Target, chloroplastic NAD(P)H-quinone oxidoreductase subunit I (a bacterial sequence, possibly one domain): MSKIIIDKDRCKGCGLCIEVCPKKVLFFDNDSVNVLGYHPVAAKEGCIACGFCATMCPDVVFTIYREEKGGK

Starting binder, a 121-residue nanobody: QVQLVESGGGVVQPGRSLRLSCAASGFTSSYYMEGWYRQAPGKQRELVASIIEFVNRINYADSVKGRFTISRDNSKNTMYLQMNSLKPEDTAVYYCAKIEVDDDYNVYDYWGQGTQVTVSS

A model of the two together, with the target as the first chain:
Amino acid sequence: MSKIIIDKDRCKGCGLCIEVCPKKVLFFDNDSVNVLGYHPVAAKEGCIACGFCATMCPDVVFTIYREEKGGK
Amino acid sequence: QVQLVESGGGVVQPGRSLRLSCAASGFTSSYYMEGWYRQAPGKQRELVASIIEFVNRINYADSVKGRFTISRDNSKNTMYLQMNSLKPEDTAVYYCAKIEVDDDYNVYDYWGQGTQVTVSS
């Protein structure tokens, strides 16, 4: 149950998370605009739940769950 | 493999300073982050500060911003946490940690044994 949760309404489109993702699963969603007026970051499949994006993000966009027994 | 050893904890009065050290042995891939976490009795472990070296970024928890400084000496393979203006609320066991991603995209967490910091009058 490795999971990435993205709060798109906090995203200001800085791109730092995209730079640090080892699996390159993060990208800007050019088809949507969040409440701040930015194209928010989105994820495709392949996240390994390393947590680098959450550490980089200045706006607290990411919550990361890693594969633990029972998850959470 | 990577081993982490913390040092520098102790008992100090409020308003004083401590400097924690985390000596790492072993070497890692180019994709890793390092940080300090703390856990007070009966509470969940929380991130205090972190460094992602390959992008030169540092992050702090809001509760320590302006008081704590994380740094690294690459020649000694050692990470530091300078803790200024200590408060009783900073009392916890402090852990250094390293999170690596290897060439096969496996994620490994390494933790030190912890060093006690107690801030009390």

The site combines helical target residues (V20, F52, T55, M56), target loop residues (P22, K23, I48, C50) and the target's C-terminal tail, R66 to K72. At the start, the binder's CDR1 lies against target P22, F52 and T55, and CDR2 covers the helical patch. CDR3 covers the loop residues, and its D109 forms a salt bridge with target R66.

All structures and outcomes here are model predictions, untested by experiment. Numbering is sequential along each chain, and residues are the binder's unless marked as the target's.

## Mutant 1: M33R, F54Y

The verdict on M33R with F54Y: predicted to be beneficial. In CDR1, R33 still rests on target F52 and T55, and adds a hydrogen bond to that threonine. In CDR2, Y54 keeps its ring against target V20 and F52 while hydrogen bonding to the valine's backbone. Y31 loses touch with target F52. Both edits add a polar contact while keeping their own packing, so either could be responsible. This mutant becomes the incumbent, the design that further edits build on.

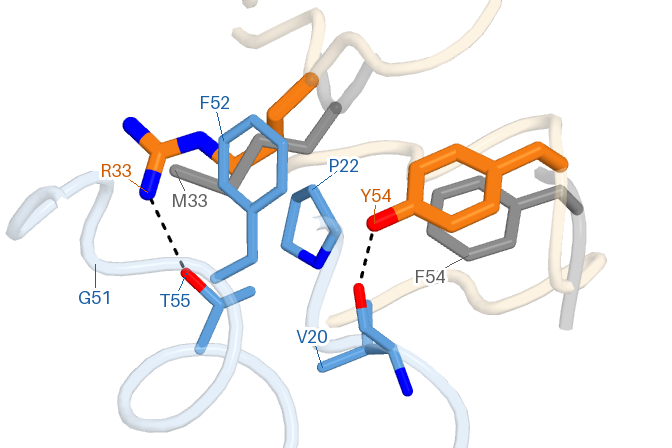
M33R and F54Y, with old side chains in gray, new ones in orange, and target V20, P22, G51, F52 and T55 in blue. Only one of the repeated predictions is pictured each time, with dashes for its possible hydrogen bonds; a bond that most other predictions lack is treated as absent in the text.

## Mutant 2: N59D

On N59D, predicted binding goes up. This CDR2 residue only grazes target T55 in either form. Nearby, R57 gains a hydrogen bond to the target T55 backbone, while I52 leaves target M56. The carboxylate may help position R57, which would make the benefit indirect. D59 is carried forward.

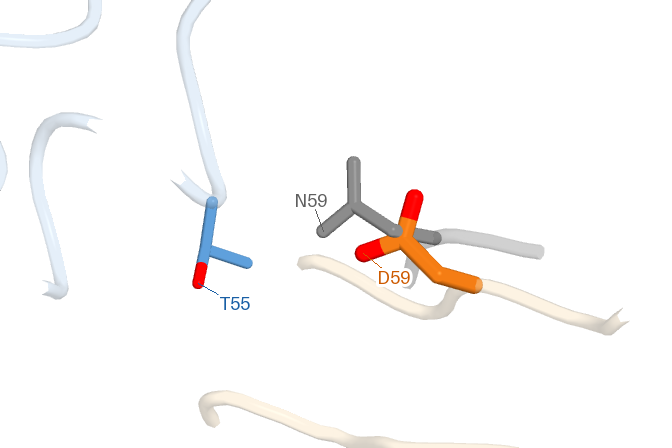
N59D beside target T55.

## Mutant 3: D59R, I99Q

The D59R, I99Q mutant is predicted to bind far worse. R59 makes only glancing contact, and R57 loses its hydrogen bonds to the backbone of target T55 and M56, perhaps because the two arginines repel. In CDR3, Q99 still meets target F52, but puts a polar amide against the ring. Either edit could be costly, and neither is kept.

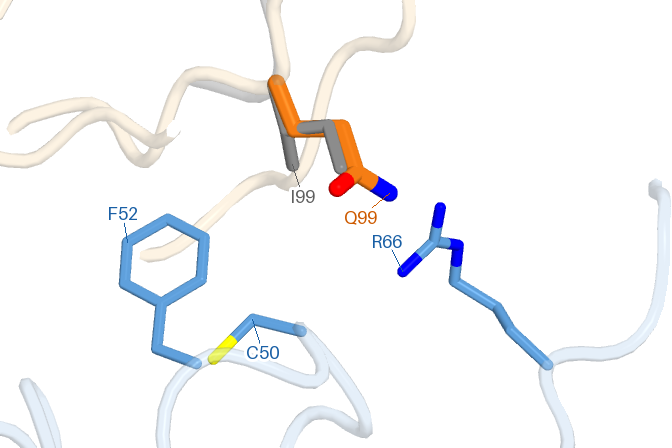
I99Q with target C50, F52 and R66.

## Mutant 4: R57H, N106E

With R57H and N106E, the binder is expected to hold the target more firmly. H57 stays against target M56 but gives up the arginine's backbone hydrogen bonds. In CDR3, N106 has no lasting contact, whereas E106 forms a salt bridge with target K69. That charge pair is a plausible source of the gain, though this mutant alone cannot separate the edits. Both join the incumbent.

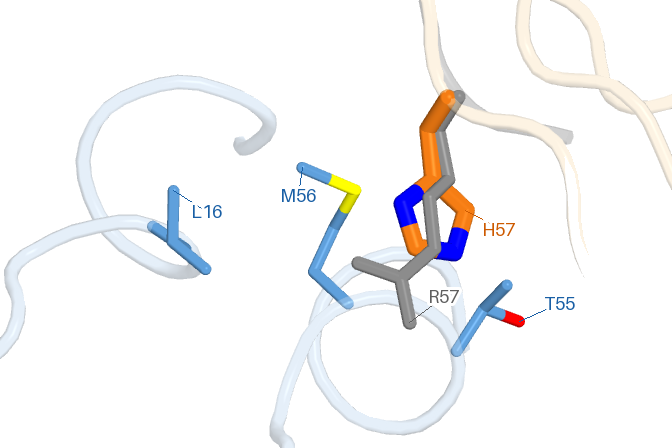
R57H with target L16, T55 and M56.

## Mutant 5: Y105T, D109E

The computed verdict on Y105T with D109E is strongly detrimental. Y105 spreads across target P22, K23 and I48, while threonine scarcely reaches the isoleucine. E109 keeps the salt bridge to target R66 but loses the hydrogen bonds to the target K69 backbone, and W111 loses its bond to target E68. Lost aromatic surface and an overlong acid are both reasonable suspects. The incumbent stands.

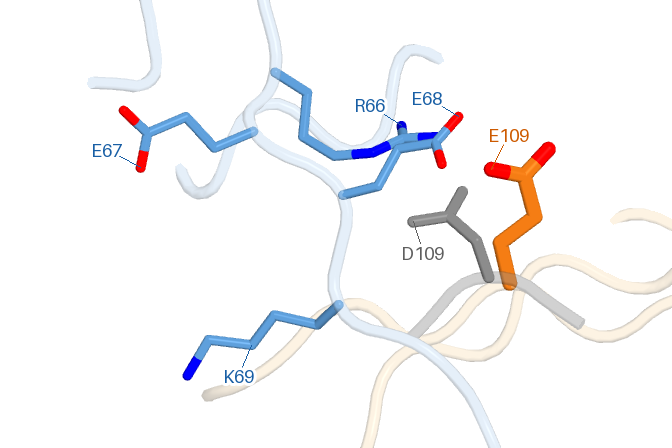
D109E with target R66, E67, E68 and K69.

## Mutant 6: Y54I

For Y54I, predicted binding drops sharply. The tyrosine's packing against target V20 and F52 disappears, along with its backbone hydrogen bond. Isoleucine is hydrophobic but apparently too short to reach this surface. Y31 regains contact with target F52, which does not make up the loss. Y54 stays.

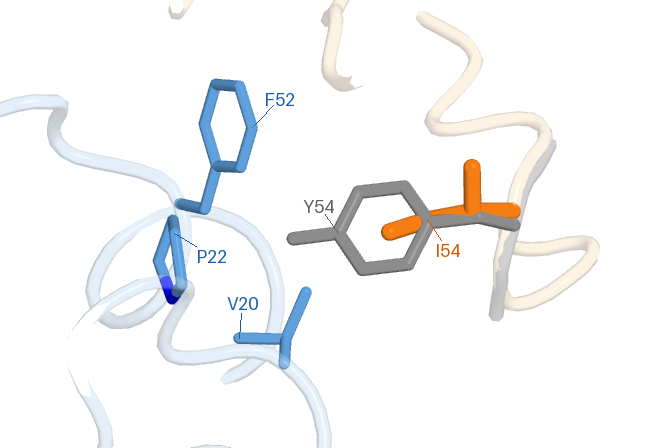
Y54I with target V20, P22 and F52.

## Mutant 7: S50H, V101Y

The S50H, V101Y mutant binds far worse, according to the model. In the incumbent, S50 brushes target T55 and V101 nestles among target P22, I48 and F52. The mutant cannot be placed reliably on the target, so its contacts are unknown. Both side chains grow, which suggests crowding at one or both positions. The pair is dropped.

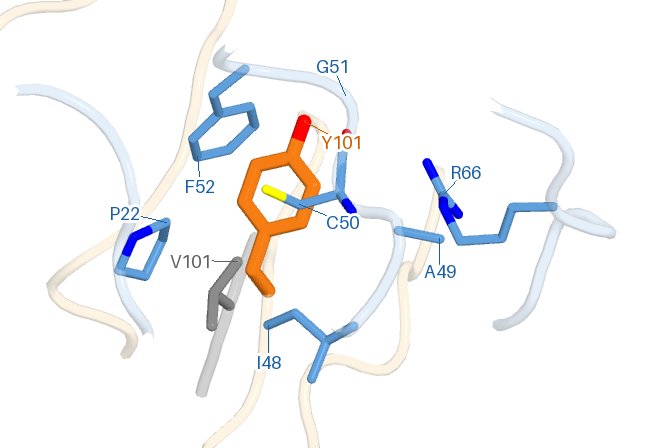
V101Y laid onto the earlier design's pose, with target residues including P22, I48 and F52.

## Mutant 8: H57R

With H57R, the modelled binder holds the target about as firmly as before. Arginine lies against target M56 as histidine does, and restores a hydrogen bond to its backbone with no clear benefit. Since undoing R57H changes so little, N106E probably accounts for the gain in mutant 4. The incumbent keeps H57.

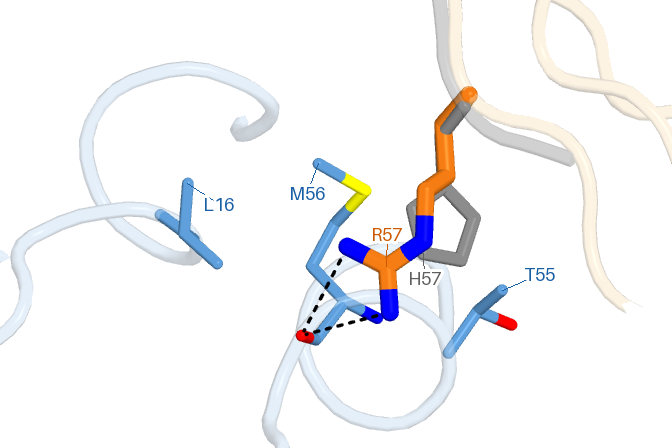
H57R with target L16, T55 and M56.

## Mutant 9: F27W

F27W comes out as beneficial in the prediction. In CDR1, F27 makes no stable contact, but the larger tryptophan lies against target K72 and hydrogen bonds to its backbone. Y110 also trades contact with target G71 for a hydrogen bond to the target K72 backbone. The indole offers both reach and an NH donor, which seem to help secure the end of the tail. W27 joins the incumbent.

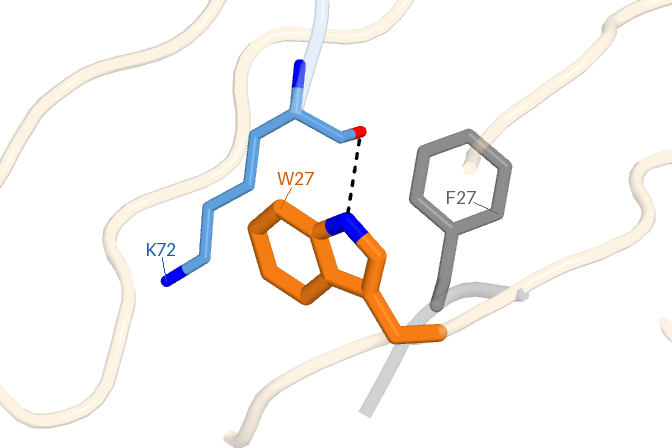
F27W beside target K72.

## Mutant 10: Y31V, D109S

On Y31V with D109S, predicted binding goes down steeply. No trustworthy pose emerges, so only the old contacts offer clues. Y31 rests on target P22, while D109 pairs with target R66 and bonds to the target K69 backbone. Valine removes the ring and serine removes the charge, but their shares of the loss cannot be told apart here. Neither is kept.

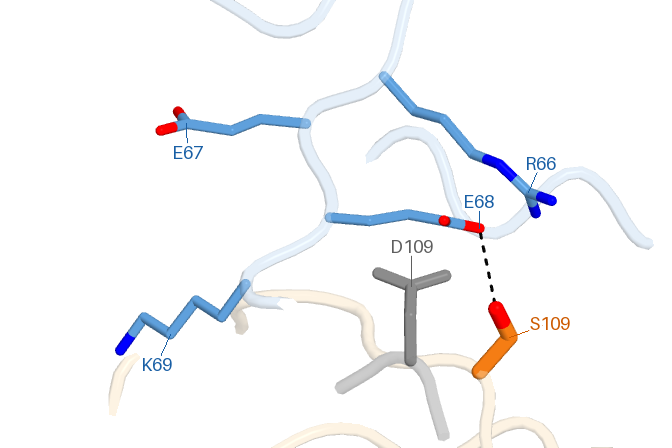
D109S with target R66, E67, E68 and K69.

## Mutant 11: Y105N, Y110F

The Y105N, Y110F mutant is expected to bind worse. N105 touches target K23 and hydrogen bonds to it, but no longer covers target P22 and I48. F110 stays on target G70 and, lacking the hydroxyl, loses the bond to the target K72 backbone. The new polar contact apparently cannot repay these combined losses, and both tyrosines stay.

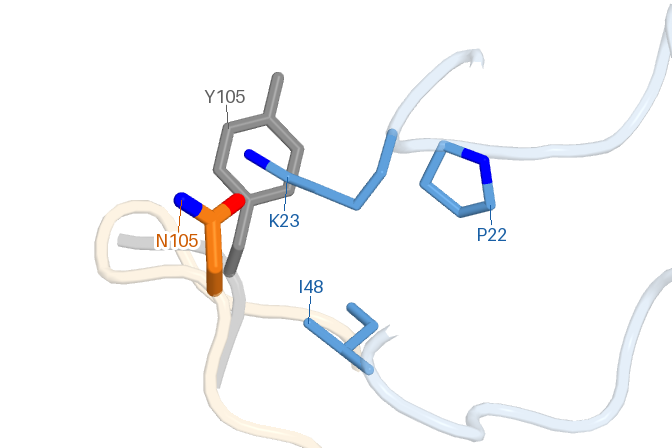
Y105N with target P22, K23 and I48.

## Mutant 12: W27Y

With W27Y, the binder is predicted to hold the target less firmly. Tyrosine fails to keep tryptophan's contacts with target K72. That lysine also loses its salt bridge with D102 and its backbone hydrogen bond with Y110. A ring bearing a donor seems insufficient without the indole's size and geometry. W27 is retained.

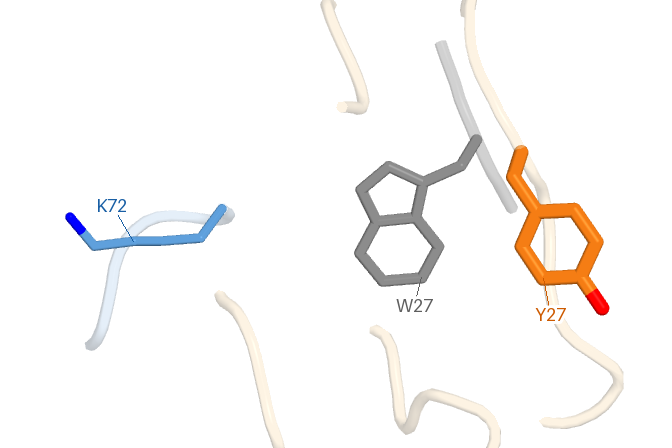
W27Y beside target K72.

## Mutant 13: D102S

The predicted verdict on D102S is detrimental. This CDR3 aspartate forms a salt bridge with target K72, whereas neutral serine finds no lasting partner. W27 loses its hold on the same lysine, and I52 slips off target M56. Taken with mutant 12, this suggests that D102 and W27 support each other in holding the tail. D102 stays.

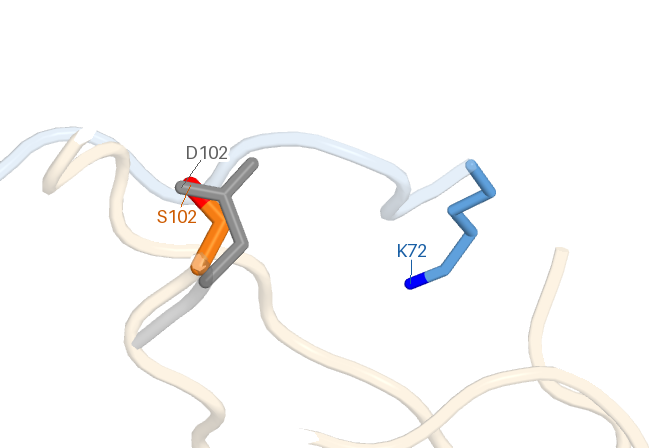
D102S beside target K72.

## Mutant 14: Y32W, Y54I

For Y32W with Y54I, modelled binding falls a long way. Position 32 in CDR1 only skims target F52 with either ring. I54 again loses the tyrosine's contacts with target V20 and F52, and both W27 and Y110 let go of target K72. Y54I alone carries a large penalty, so it could explain this result, and Y32W does not rescue it. The incumbent is unchanged.

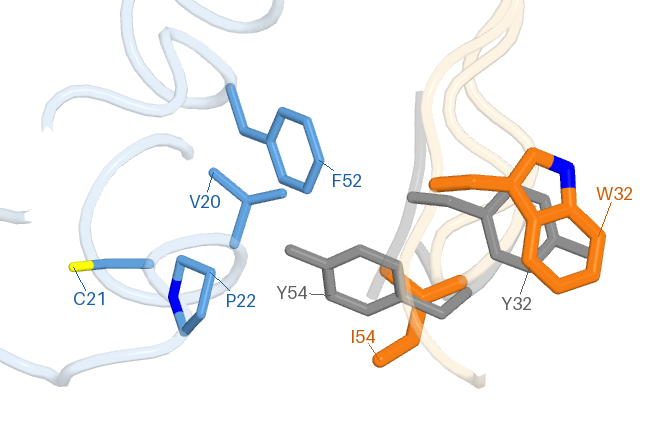
Y54I and Y32W with target V20, C21, P22 and F52.

## Mutant 15: Y32W

The Y32W mutant is predicted to bind about as well as the incumbent. Tryptophan, like tyrosine, has only marginal contact with target F52, so its extra surface appears to go unused. This supports Y54I as the cause of the loss in mutant 14. Y32 stays.

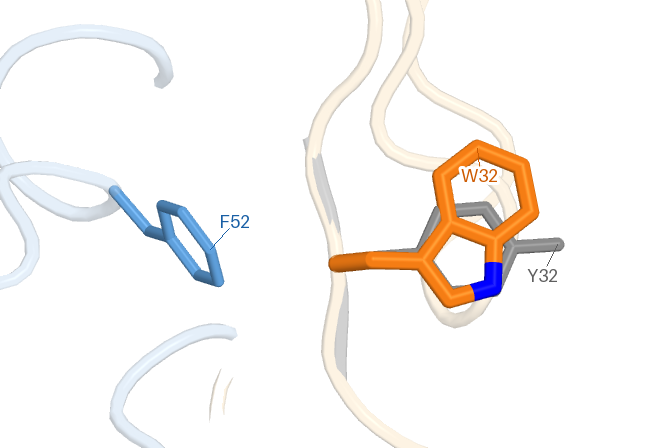
Y32W beside target F52.

## Mutant 16: Y31V

With Y31V, the computed grip on the target is far weaker. Valine still touches target P22, as tyrosine does. Elsewhere, W27 loses its hydrogen bond to the target K72 backbone and Y110 gains contact with target G71. These small shifts do not explain so large a drop, though the ring may help shape CDR1. Y31V could account for mutant 10 by itself, leaving the cost of D109S unknown. Y31 is retained.

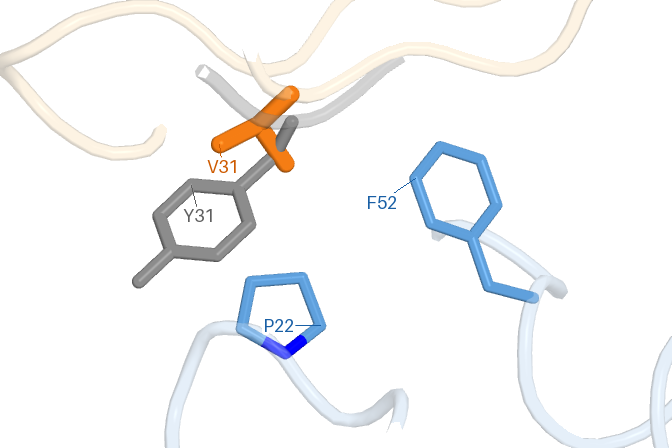
Y31V with target P22 and F52.

## Mutant 17: W27Q

W27Q is detrimental in the model. Glutamine keeps neither the packing nor the backbone hydrogen bond that tryptophan makes with target K72, and Y110 loses its bond there too. The amide can donate a hydrogen bond, but probably lacks the broad, rigid face needed to hold the lysine in place. The incumbent keeps W27.

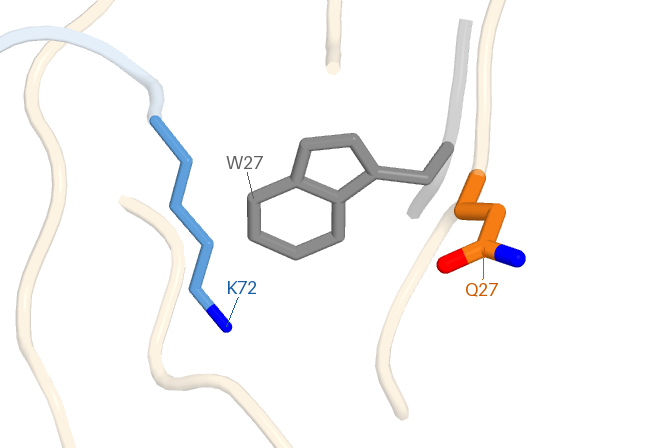
W27Q beside target K72.

## Mutant 18: R33M, V107P

On R33M with V107P, predicted binding goes down heavily. M33 retains contact with target F52 and T55 but loses the hydrogen bond to the threonine. P107 keeps valine's contacts with target I48 and R66 but leaves target C50. I52 also comes off target F52, and Y105 off target I48. Proline may distort CDR3, although the reversion at 33 could contribute as well. Both edits are discarded.

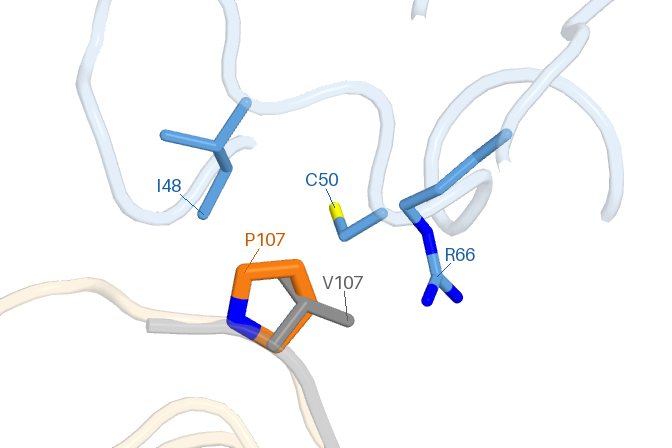
V107P with target I48, C50 and R66.

## Mutant 19: I99S

The I99S mutant is expected to bind far worse. Serine still touches target F52, but I52 loses contact with that ring and W27 releases target K72. A new hydrogen bond from R33 to the target G51 backbone does not compensate. Isoleucine's nonpolar bulk probably supports the surrounding packing, a reading that also fits I99Q in mutant 3. I99 stays.

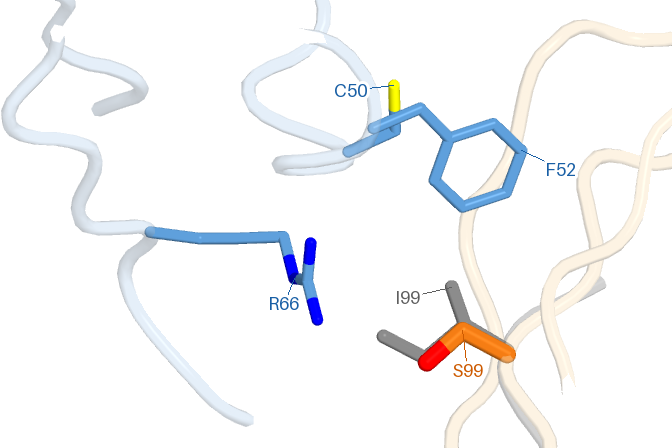
I99S with target C50, F52 and R66.

## The resulting design

The best design overall is mutant 9: QVQLVESGGGVVQPGRSLRLSCAASGWTSSYYREGWYRQAPGKQRELVASIIEYVNHIDYADSVKGRFTISRDNSKNTMYLQMNSLKPEDTAVYYCAKIEVDDDYEVYDYWGQGTQVTVSS

It carries F27W, M33R, F54Y, R57H, N59D and N106E. It is predicted to bind far better than the starting nanobody, and its interface is modelled with confidence.

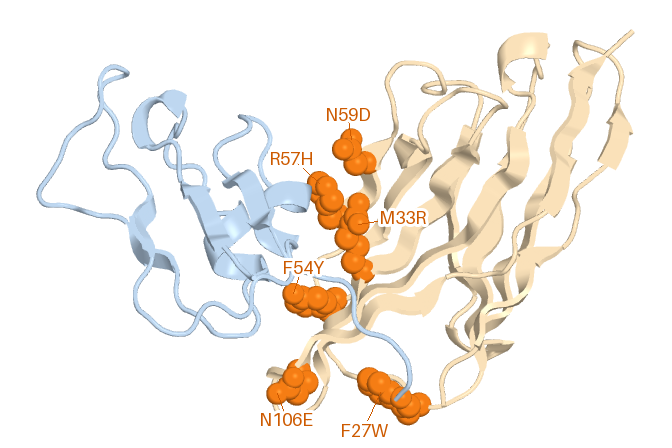
The whole final complex, with the target in pale blue, the binder in pale orange and side chains that differ from the start as orange spheres.

## What this target wants

The predictions favor close nonpolar packing around target F52, P22 and I48, supplied by I52, I99, V101, Y105 and V107. Alongside these, they favor side chains that both pack and hydrogen bond: Y54 at target V20 and R33 at target T55. Single edits support tyrosine over a branched aliphatic residue at 31 and 54, and nonpolar bulk at 99. The evidence for 33, 101, 105 and 107 comes only from paired edits, and I52 is never varied.

Along the target's tail, the predictions favor acids facing the basic residues: D102 at target K72, E106 at target K69 and, less certainly, D109 at target R66. At 27, tryptophan does better than phenylalanine, tyrosine or glutamine, and it shares the end of the tail with Y110. Back in CDR2, aspartate is preferred at 59 despite little direct contact. There is some freedom at 57 (histidine or arginine) and at 32 in CDR1 (tyrosine or tryptophan).

The predictions argue against shrinking the aromatics at 27, 31 and 54, making 99 polar, or removing the charge at 102. From paired edits, they also caution against bulk at 50 and 101, arginine at 59, small residues at 105, proline at 107 and replacing D109.